The target is the phage gp6-like head-tail connector protein from Hyphomicrobiales: MALVDLDLVKKHLRVDWDDEDVEIEAYLAAAETIITEYLDRAILPTGPVPEDNPTAMIVTPPITAAILLVTNDLFDNRTPHESDGEAMLSPTVRRLLAPYRVWRQMEDEHGRPL

The starting design is an antibody Fv, its heavy chain (HC) and light chain (LC) each numbered sequentially: VH: QVQLVQSGAEVKKPGSSVKVSCKASGGSLGNRPVSWVRQAPGQGLEWMGWILPFIGFANYAQKFQGRVIITADESSNTAYMELNSLKSEDTAVYYCAKYGYEEDYSSGRRTLIGLDIWGQGTMVTVSS VL: DIVLTQTPLSLPVSLGDQASISCRSSQSLLGSRSKNRFHWYLQKPGQSPKLLIYKVSNRASGVPDRFSGSGSGTDFTLKISRVEAEDLGVYFCSQIPNANQITFGAGTKLELK

Co-folded model of the target and the binder:
Amino acid sequence: MALVDLDLVKKHLRVDWDDEDVEIEAYLAAAETIITEYLDRAILPTGPVPEDNPTAMIVTPPITAAILLVTNDLFDNRTPHESDGEAMLSPTVRRLLAPYRVWRQMEDEHGRPL
Amino acid sequence: QVQLVQSGAEVKKPGSSVKVSCKASGGSLGNRPVSWVRQAPGQGLEWMGWILPFIGFANYAQKFQGRVIITADESSNTAYMELNSLKSEDTAVYYCAKYGYEEDYSSGRRTLIGLDIWGQGTMVTVSS
Amino acid sequence: DIVLTQTPLSLPVSLGDQASISCRSSQSLLGSRSKNRFHWYLQKPGQSPKLLIYKVSNRASGVPDRFSGSGSGTDFTLKISRVEAEDLGVYFCSQIPNANQITFGAGTKLELK
Repeated sequence: MALVDLDLVKKHLRVDWDDEDVEIEAYLAAAETIITEYLDRAILPTGPVPEDNPTAMIVTPPITAAILLVTNDLFDNRTPHESDGEAMLSPTVRRLLAPYRVWRQMEDEHGRPL
Repeated sequence: QVQLVQSGAEVKKPGSSVKVSCKASGGSLGNRPVSWVRQAPGQGLEWMGWILPFIGFANYAQKFQGRVIITADESSNTAYMELNSLKSEDTAVYYCAKYGYEEDYSSGRRTLIGLDIWGQGTMVTVSS
Repeated sequence: DIVLTQTPLSLPVSLGDQASISCRSSQSLLGSRSKNRFHWYLQKPGQSPKLLIYKVSNRASGVPDRFSGSGSGTDFTLKISRVEAEDLGVYFCSQIPNANQITFGAGTKLELK
């Protein structure tokens, strides 16, 4: 179900050892989910797009780049002493994702986001 | 060294919810996974899910998807596990646990060593 | 999903005996980056589990050298060369094929005859 191969992630992070793979997999899963939720649509690693979910799309290079950038931020900031968690969706990441975002009504029953 | 201290035992009725807390001391929870694991009386260990506390991202075992909500509060350095729609088979001790790491000071690398840091456990009893 | 089968489920011993506990995985992780994500835990009565052996054969901090782990593929073994009273309790094997799956064996109770 991964949108980005772990080996590509590790290359981006400049990690050539396997000892931290569980943690990196967790950061990758978080990054993919953060981005998928921001886009408000299903993102698939390969086709075809399911007929019963026409807003789904196949992962694109800008989405892959966004996932790598967010994963890198999580990996670099794995202790909270040095960075701001809201930086996960930097202006660069938001720019990469903007063409793919599905815009929905903001106010729902759970109150997020207004 | 981080230590995990959990909230006290609870007795619940079927259909209700329980929320167990897991407070870290001696260090921050950080943005490293905190797992929740349960153990029914006389039975083995069952992983429920984990959270990355700093960003609030949680991931759940398929069995618990839809019934468990794992959260964290950075300001209180505390993780929470909420289990909804309780049934008698949810009677168990609930643990929070973190991965441990060994550091090689010469290389600066860290090696994952499994779930090394465990809370003391919280008994949740579900009975009518 | 991976299933870990421990044998025996109960292991009665005398102090000073050698003990051996087996854990069989339903899937080999050889050829995977997860191949060595296999651990052993000891849970003493009334206590939380404690890490004993990590990455198949490495003793956790403070674990005596009478404990040894071995194995690969689907078959893993924990050995205690001379059982002491503090070794009594339940031993669990664990495998982590990926970040979204942590699997435990059912446990082996090491107890006095």

All structures and binding effects described here come from computation, and none has been measured.

Problem: What happens when HC W50L and LC A99L are made together in the starting design?

Solution: The variant ranks far lower and is dropped. Originally, HC Trp50 rests on target Ala26, while LC Ala99 touches target Glu25 and Ala26 and hydrogen-bonds to Glu25 through its backbone. With two leucines, no reliable pose emerges. Losing a broad ring or crowding a small site could each spoil the fit against this helix.

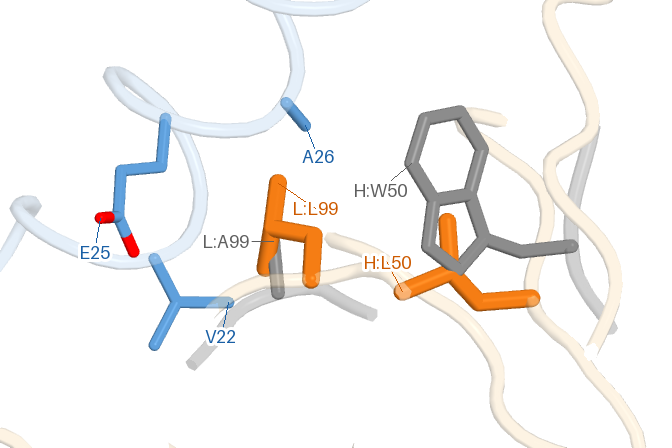
HC W50L and LC A99L near target Val22, Glu25 and Ala26, with old side chains gray, new ones orange and target residues blue. Each close-up shows one of several predicted models, with close polar atoms joined by dashes; only those that persist from model to model count as bonds in the text.

Problem: How does the starting design respond to LC S32D/R37K?

Solution: Predicted affinity is about the same, and neither substitution is kept. LC Ser32 has no stable contact, and aspartate only grazes target Asp18. LC Arg37 forms salt bridges with target Asp21 and Glu25 and leans on Val22, whereas lysine merely brushes all three. LC Arg33 also loses its bridge to target Asp21, so these ion pairs seem dispensable here.

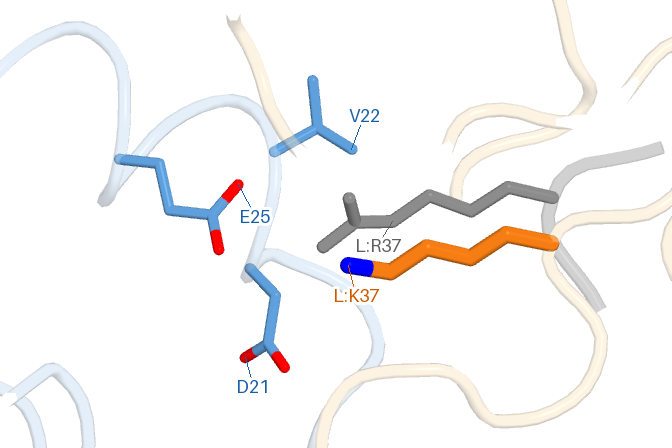
LC R37K beside target Asp21, Val22 and Glu25.

Problem: What does HC L52V/F54E do in CDR-H2?

Solution: This variant is expected to be a much weaker binder and is set aside. HC Leu52 lies against target Tyr27, and HC Phe54 against target Asp84 and Gly85. After the change, the antibody cannot be placed with confidence. Valine shortens a hydrophobic contact, and glutamate brings negative charge toward an aspartate; either might be responsible.

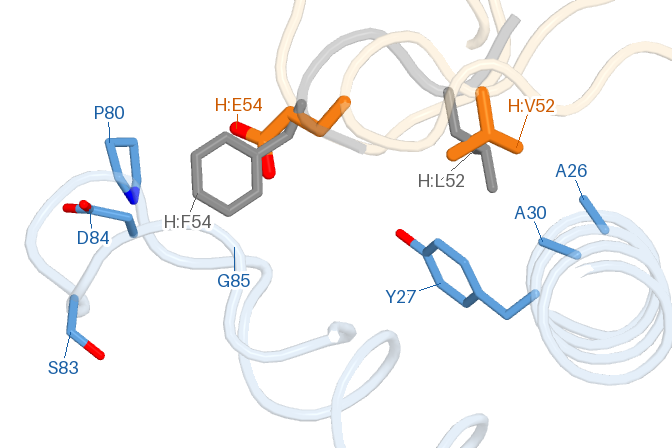
HC L52V/F54E with target Ala26, Tyr27, Ala30, Pro80 and Ser83 to Gly85.

Problem: How does HC F57M compare with the starting design?

Solution: It is far inferior by the score, so phenylalanine stays. The ring of HC Phe57 covers target Ala29, Ala30 and Thr33, while the methionine variant has no dependable pose. Small side chains leave a shallow surface on a helix, which probably suits a flat, rigid ring better than a flexible chain.

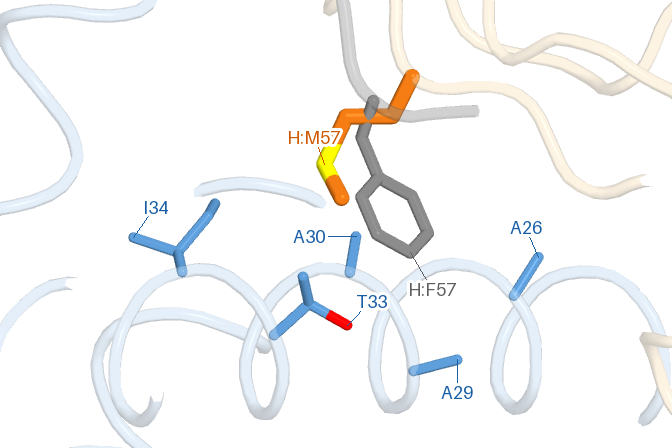
HC F57M by target Ala26, Ala29, Ala30, Thr33 and Ile34.

Problem: What is the effect of combining HC P33L with LC R37K?

Solution: The variant ranks higher and becomes the best design so far, with both substitutions carried forward. HC Pro33 hardly reaches target Ala26, but leucine packs against both Glu23 and Ala26. LC Lys37 gives up the arginine's salt bridges for light contact with target Asp18, Asp21 and Val22, and LC Ala99 loses touch with target Ala26. Fuller packing on the helix is a plausible explanation, although neither substitution is tested alone.

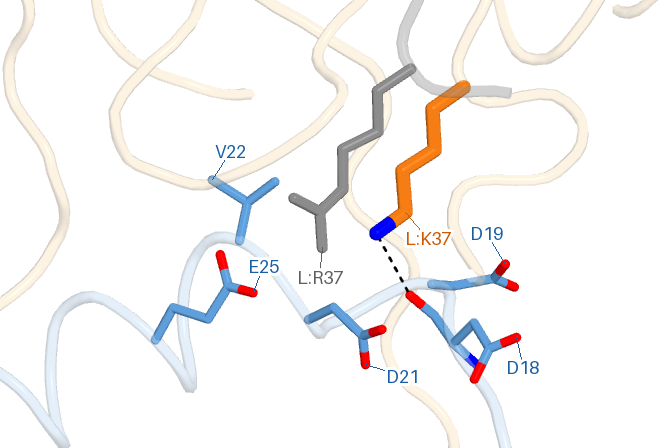
LC R37K among target Asp18, Asp19, Asp21, Val22 and Glu25.

Problem: What follows from LC R33K in the best design so far?

Solution: The ranking is essentially unchanged, and arginine is retained. LC Arg33 pairs with target Asp7 and touches Asp18, but also sits near the positive charge of target Lys10. Lysine keeps only the Asp18 contact. Losing an attraction and a repulsion together may roughly cancel out.

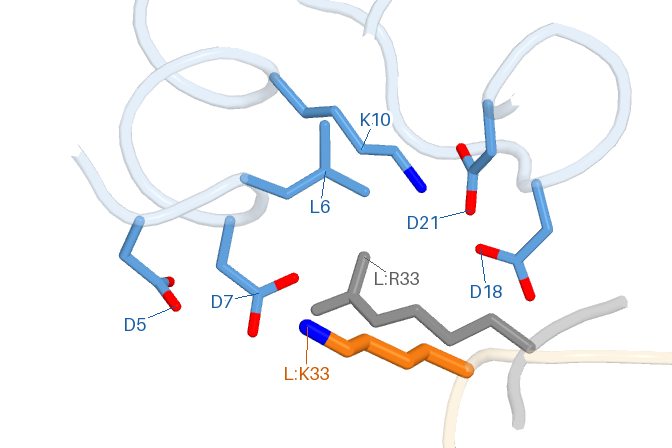
LC R33K near target Asp5 to Asp7, Lys10, Asp18 and Asp21.

Problem: How does the design fare with HC N31M/R109T?

Solution: Predicted affinity is lower, and the pair is discarded. HC Asn31 uses its backbone to hydrogen-bond with target Tyr27 and the backbone of Arg78, and also packs against Arg78. Methionine keeps the Tyr27 bond but exchanges the Arg78 contacts for one with target Leu74. HC Thr109 still touches target Trp17, but lacks the arginine's salt bridge to Asp19. Either polar loss could matter.

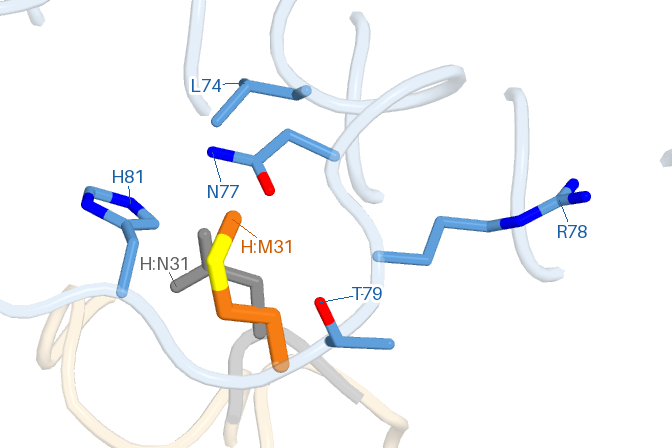
HC N31M with target Leu74, Asn77, Arg78, Thr79 and His81.

Problem: What does the substitution HC L52W do?

Solution: The variant ranks far below the best design so far, and leucine remains. HC Leu52 nestles against target Ala26 and Tyr27, whereas tryptophan yields no trustworthy model of the complex. Both are hydrophobic, so size and shape are the likely issue: the double ring may not fit here.

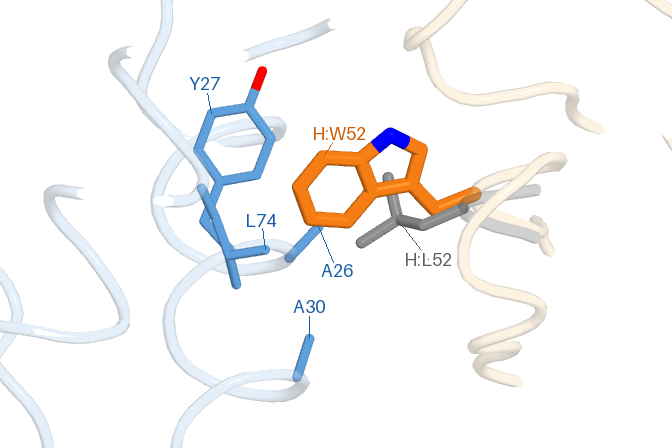
HC L52W facing target Ala26, Tyr27, Ala30 and Leu74.

Problem: What results from pairing HC R32K with LC I96Y?

Solution: A weaker binder is expected, and neither is adopted. HC Arg32 forms a salt bridge with target Glu23 and lies against Arg78 despite their like charges. Lysine only skims target Glu23 and Tyr27, perhaps for want of arginine's reach. LC Ile96 packs on target Val22, which tyrosine scarcely touches. Both sites loosen, so the cost cannot be assigned to one.

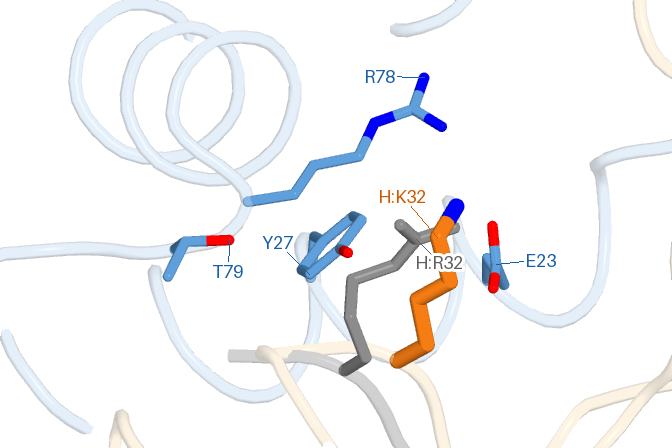
HC R32K near target Glu23, Tyr27, Arg78 and Thr79.

Problem: How does HC N31S perform on its own?

Solution: It is inferior by the score and is not kept. Like asparagine, serine bonds to target Tyr27 and touches Arg78, but the backbone-to-backbone bond with Arg78 disappears. Neighbouring HC Arg32 also stops packing on that residue. The asparagine side chain may therefore help hold CDR-H1 in position against the target loop.

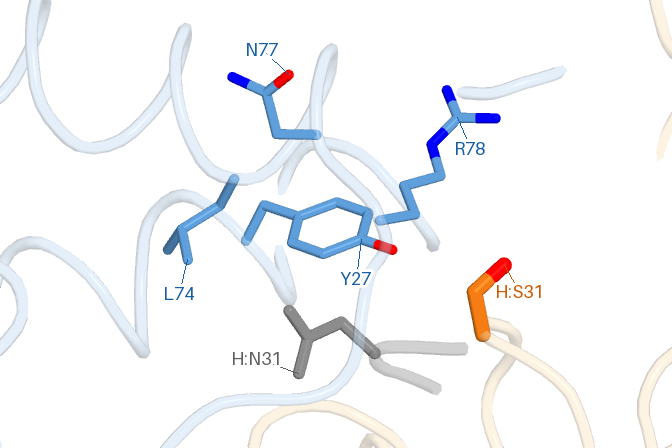
HC N31S beside target Tyr27, Leu74, Asn77 and Arg78.

Problem: What does HC L112F do in CDR-H3?

Solution: Predicted affinity is higher, and this variant takes over as the best design so far. HC Leu112 touches target Val22; phenylalanine instead packs against Asp19 and bonds to it through its own backbone. HC Tyr101 and Arg110 gain contact with target Glu20, the arginine forming a salt bridge. Meanwhile HC Thr111 leaves target Asp19, and LC Ile96 leaves target Val22. The larger ring seems to reseat CDR-H3 along this acidic stretch.

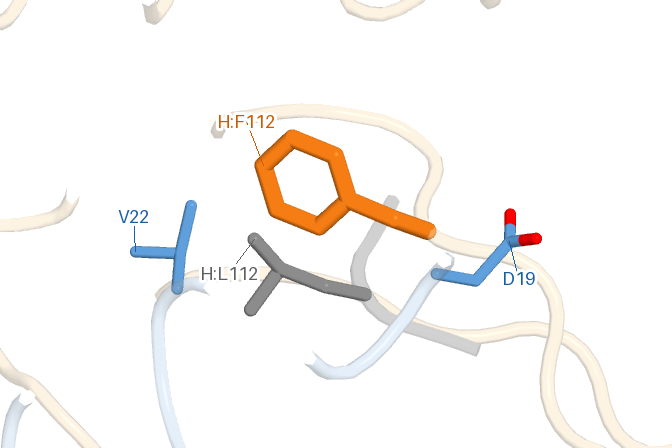
HC L112F with target Asp19 and Val22.

Problem: How does HC F57I compare with the best design so far?

Solution: It ranks lower, and HC Phe57 is retained. Isoleucine reaches target Ala30 and Thr33 but not Ala29, which HC Trp50 picks up. Despite a few other new contacts, HC Asn31 loses its backbone bond to target Arg78, HC Arg32 its packing there, and HC Leu33 its contact with target Val22. As with methionine, a nonaromatic side chain appears to fit this patch less well.

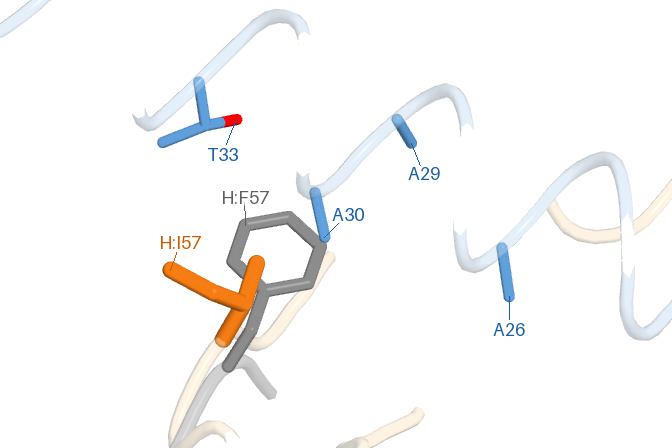
HC F57I over target Ala26, Ala29, Ala30 and Thr33.

Problem: What is the outcome of HC G30D/N31Q?

Solution: The variant is expected to bind more weakly and goes no further. HC Gly30 grazes target Arg78 to Pro80, while aspartate makes no lasting contact. HC Gln31 preserves the contacts with target Arg78 but loses the Tyr27 bond. HC Arg32 stops packing on target Glu23 and Arg78, and HC Tyr101 on target Glu20. Replacing a flexible glycine or lengthening the asparagine could each distort CDR-H1.

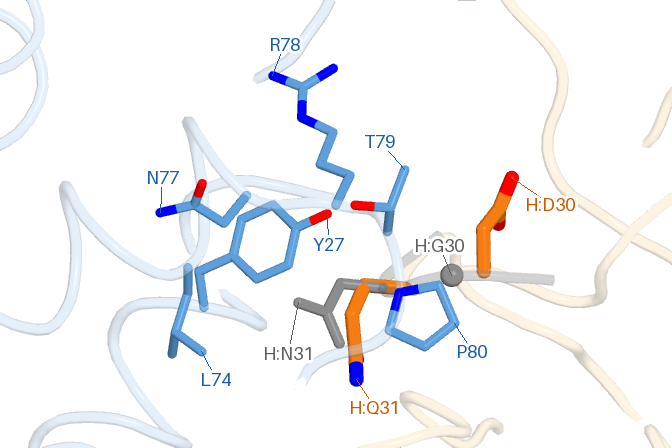
HC G30D/N31Q near target Tyr27, Leu74 and Asn77 to Pro80.

Problem: What happens with HC R32Y?

Solution: Predicted affinity is much lower, so arginine stays. HC Arg32 forms a salt bridge with target Glu23 and also packs against Arg78 and Thr79; tyrosine holds none of these. HC Asn31 loses both hydrogen bonds, and HC Leu33 its contact with target Val22. New bonds from HC Thr111 and Phe112 to target Asp19 do not compensate. The arginine appears to anchor CDR-H1, outweighing any repulsion from target Arg78.

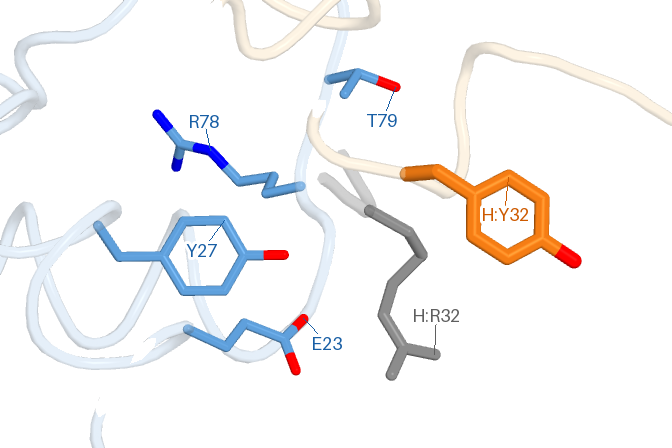
HC R32Y with target Glu23, Tyr27, Arg78 and Thr79.

Problem: What does LC S32D do by itself?

Solution: The variant ranks about level with the best design so far and is not adopted. Neither serine nor aspartate holds a contact with the target. LC Arg33 loses its packing on target Leu6 and Asp21, and LC Lys37 its bond to the backbone of target Asp18. Again, these CDR-L1 contacts seem to count for little.

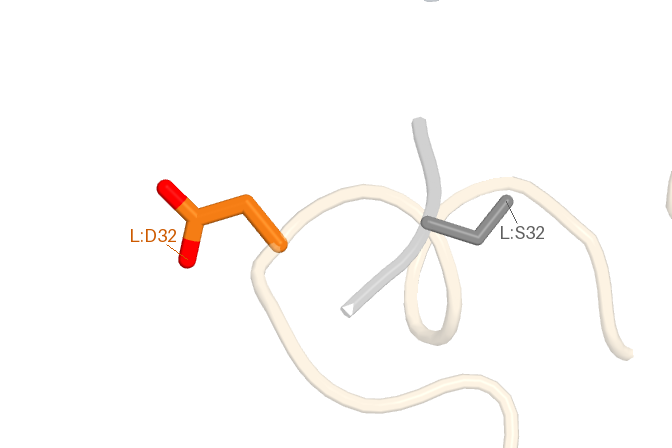
LC S32D, with the old binder laid onto the new pose and no target residue close enough to draw.

Problem: How does the design respond to HC L52E?

Solution: It is far inferior by the score, and the substitution is rejected. Leucine's packing against target Ala26 and Tyr27 gives way to a complex that cannot be modelled reliably. Burying a carboxylate on this largely nonpolar surface would probably be costly. Together with the tryptophan result, this suggests that both size and hydrophobicity matter.

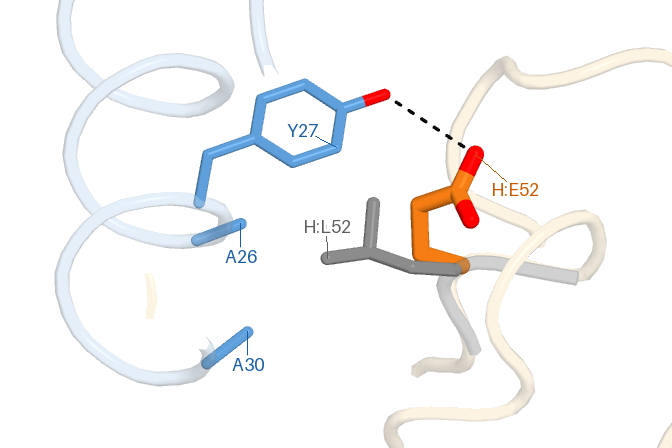
HC L52E facing target Ala26, Tyr27 and Ala30.

Problem: What is the effect of HC G108E/I113L?

Solution: The variant ranks higher, and both substitutions are kept. HC Gly108 just brushes target Trp17, whereas glutamate has no steady contact; nor does either side chain at HC position 113. HC Phe112 gains packing on target Val22, while HC Tyr101 and Arg110 stop packing on target Glu20, and LC Lys55 on target Asp19. These contacts do not clearly explain the gain, which may reflect a change in the shape of CDR-H3.

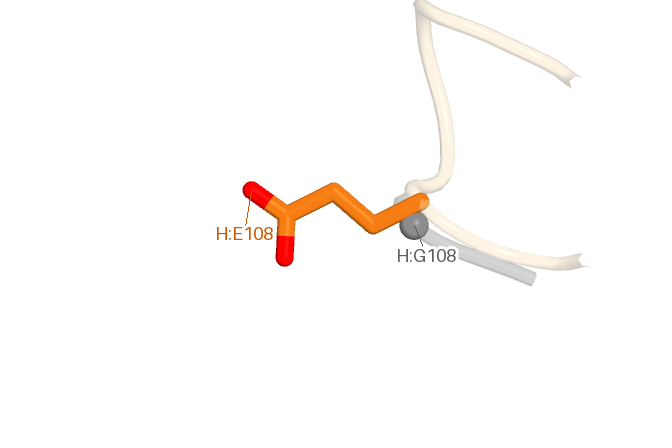
HC G108E, with no target residue close enough to draw.

This variant, carrying HC P33L/G108E/L112F/I113L and LC R37K, is the best overall. It has a confidently modelled interface and is expected to be a much stronger binder than the starting design.

Its sequence is: VH: QVQLVQSGAEVKKPGSSVKVSCKASGGSLGNRLVSWVRQAPGQGLEWMGWILPFIGFANYAQKFQGRVIITADESSNTAYMELNSLKSEDTAVYYCAKYGYEEDYSSERRTFLGLDIWGQGTMVTVSS VL: DIVLTQTPLSLPVSLGDQASISCRSSQSLLGSRSKNKFHWYLQKPGQSPKLLIYKVSNRASGVPDRFSGSGSGTDFTLKISRVEAEDLGVYFCSQIPNANQITFGAGTKLELK

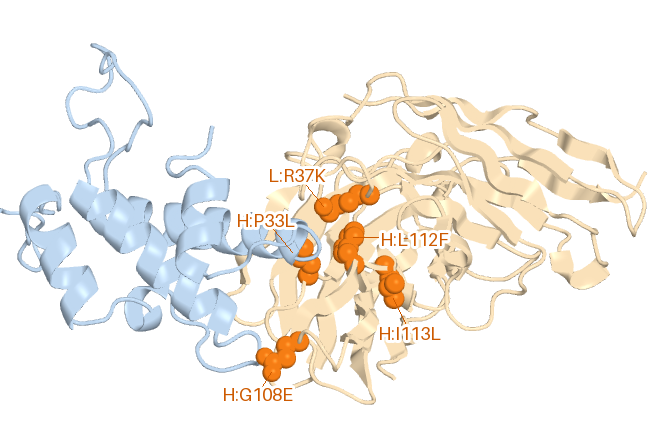
The whole final complex, with the target pale blue, the binder pale orange and side chains that differ from the start as orange spheres.

For this target, the predictions favor close hydrophobic packing along the helix from Val22 to Thr33: an aromatic ring at HC 57 and a medium-sized aliphatic side chain at HC 52. HC Leu33, HC Trp50 and a small LC Ala99 complete that surface, although they are changed only in pairs. The predictions also favor HC Arg32 opposite target Glu23, HC Asn31 bonding to target Tyr27 and Arg78, and HC Phe112 against target Asp19 and Val22. The CDR-L1 salt bridges appear more forgiving. They argue against extra bulk or negative charge at HC 52, methionine or isoleucine at HC 57, and substitutions that loosen the hold of CDR-H1 on target Glu23, Tyr27 and Arg78.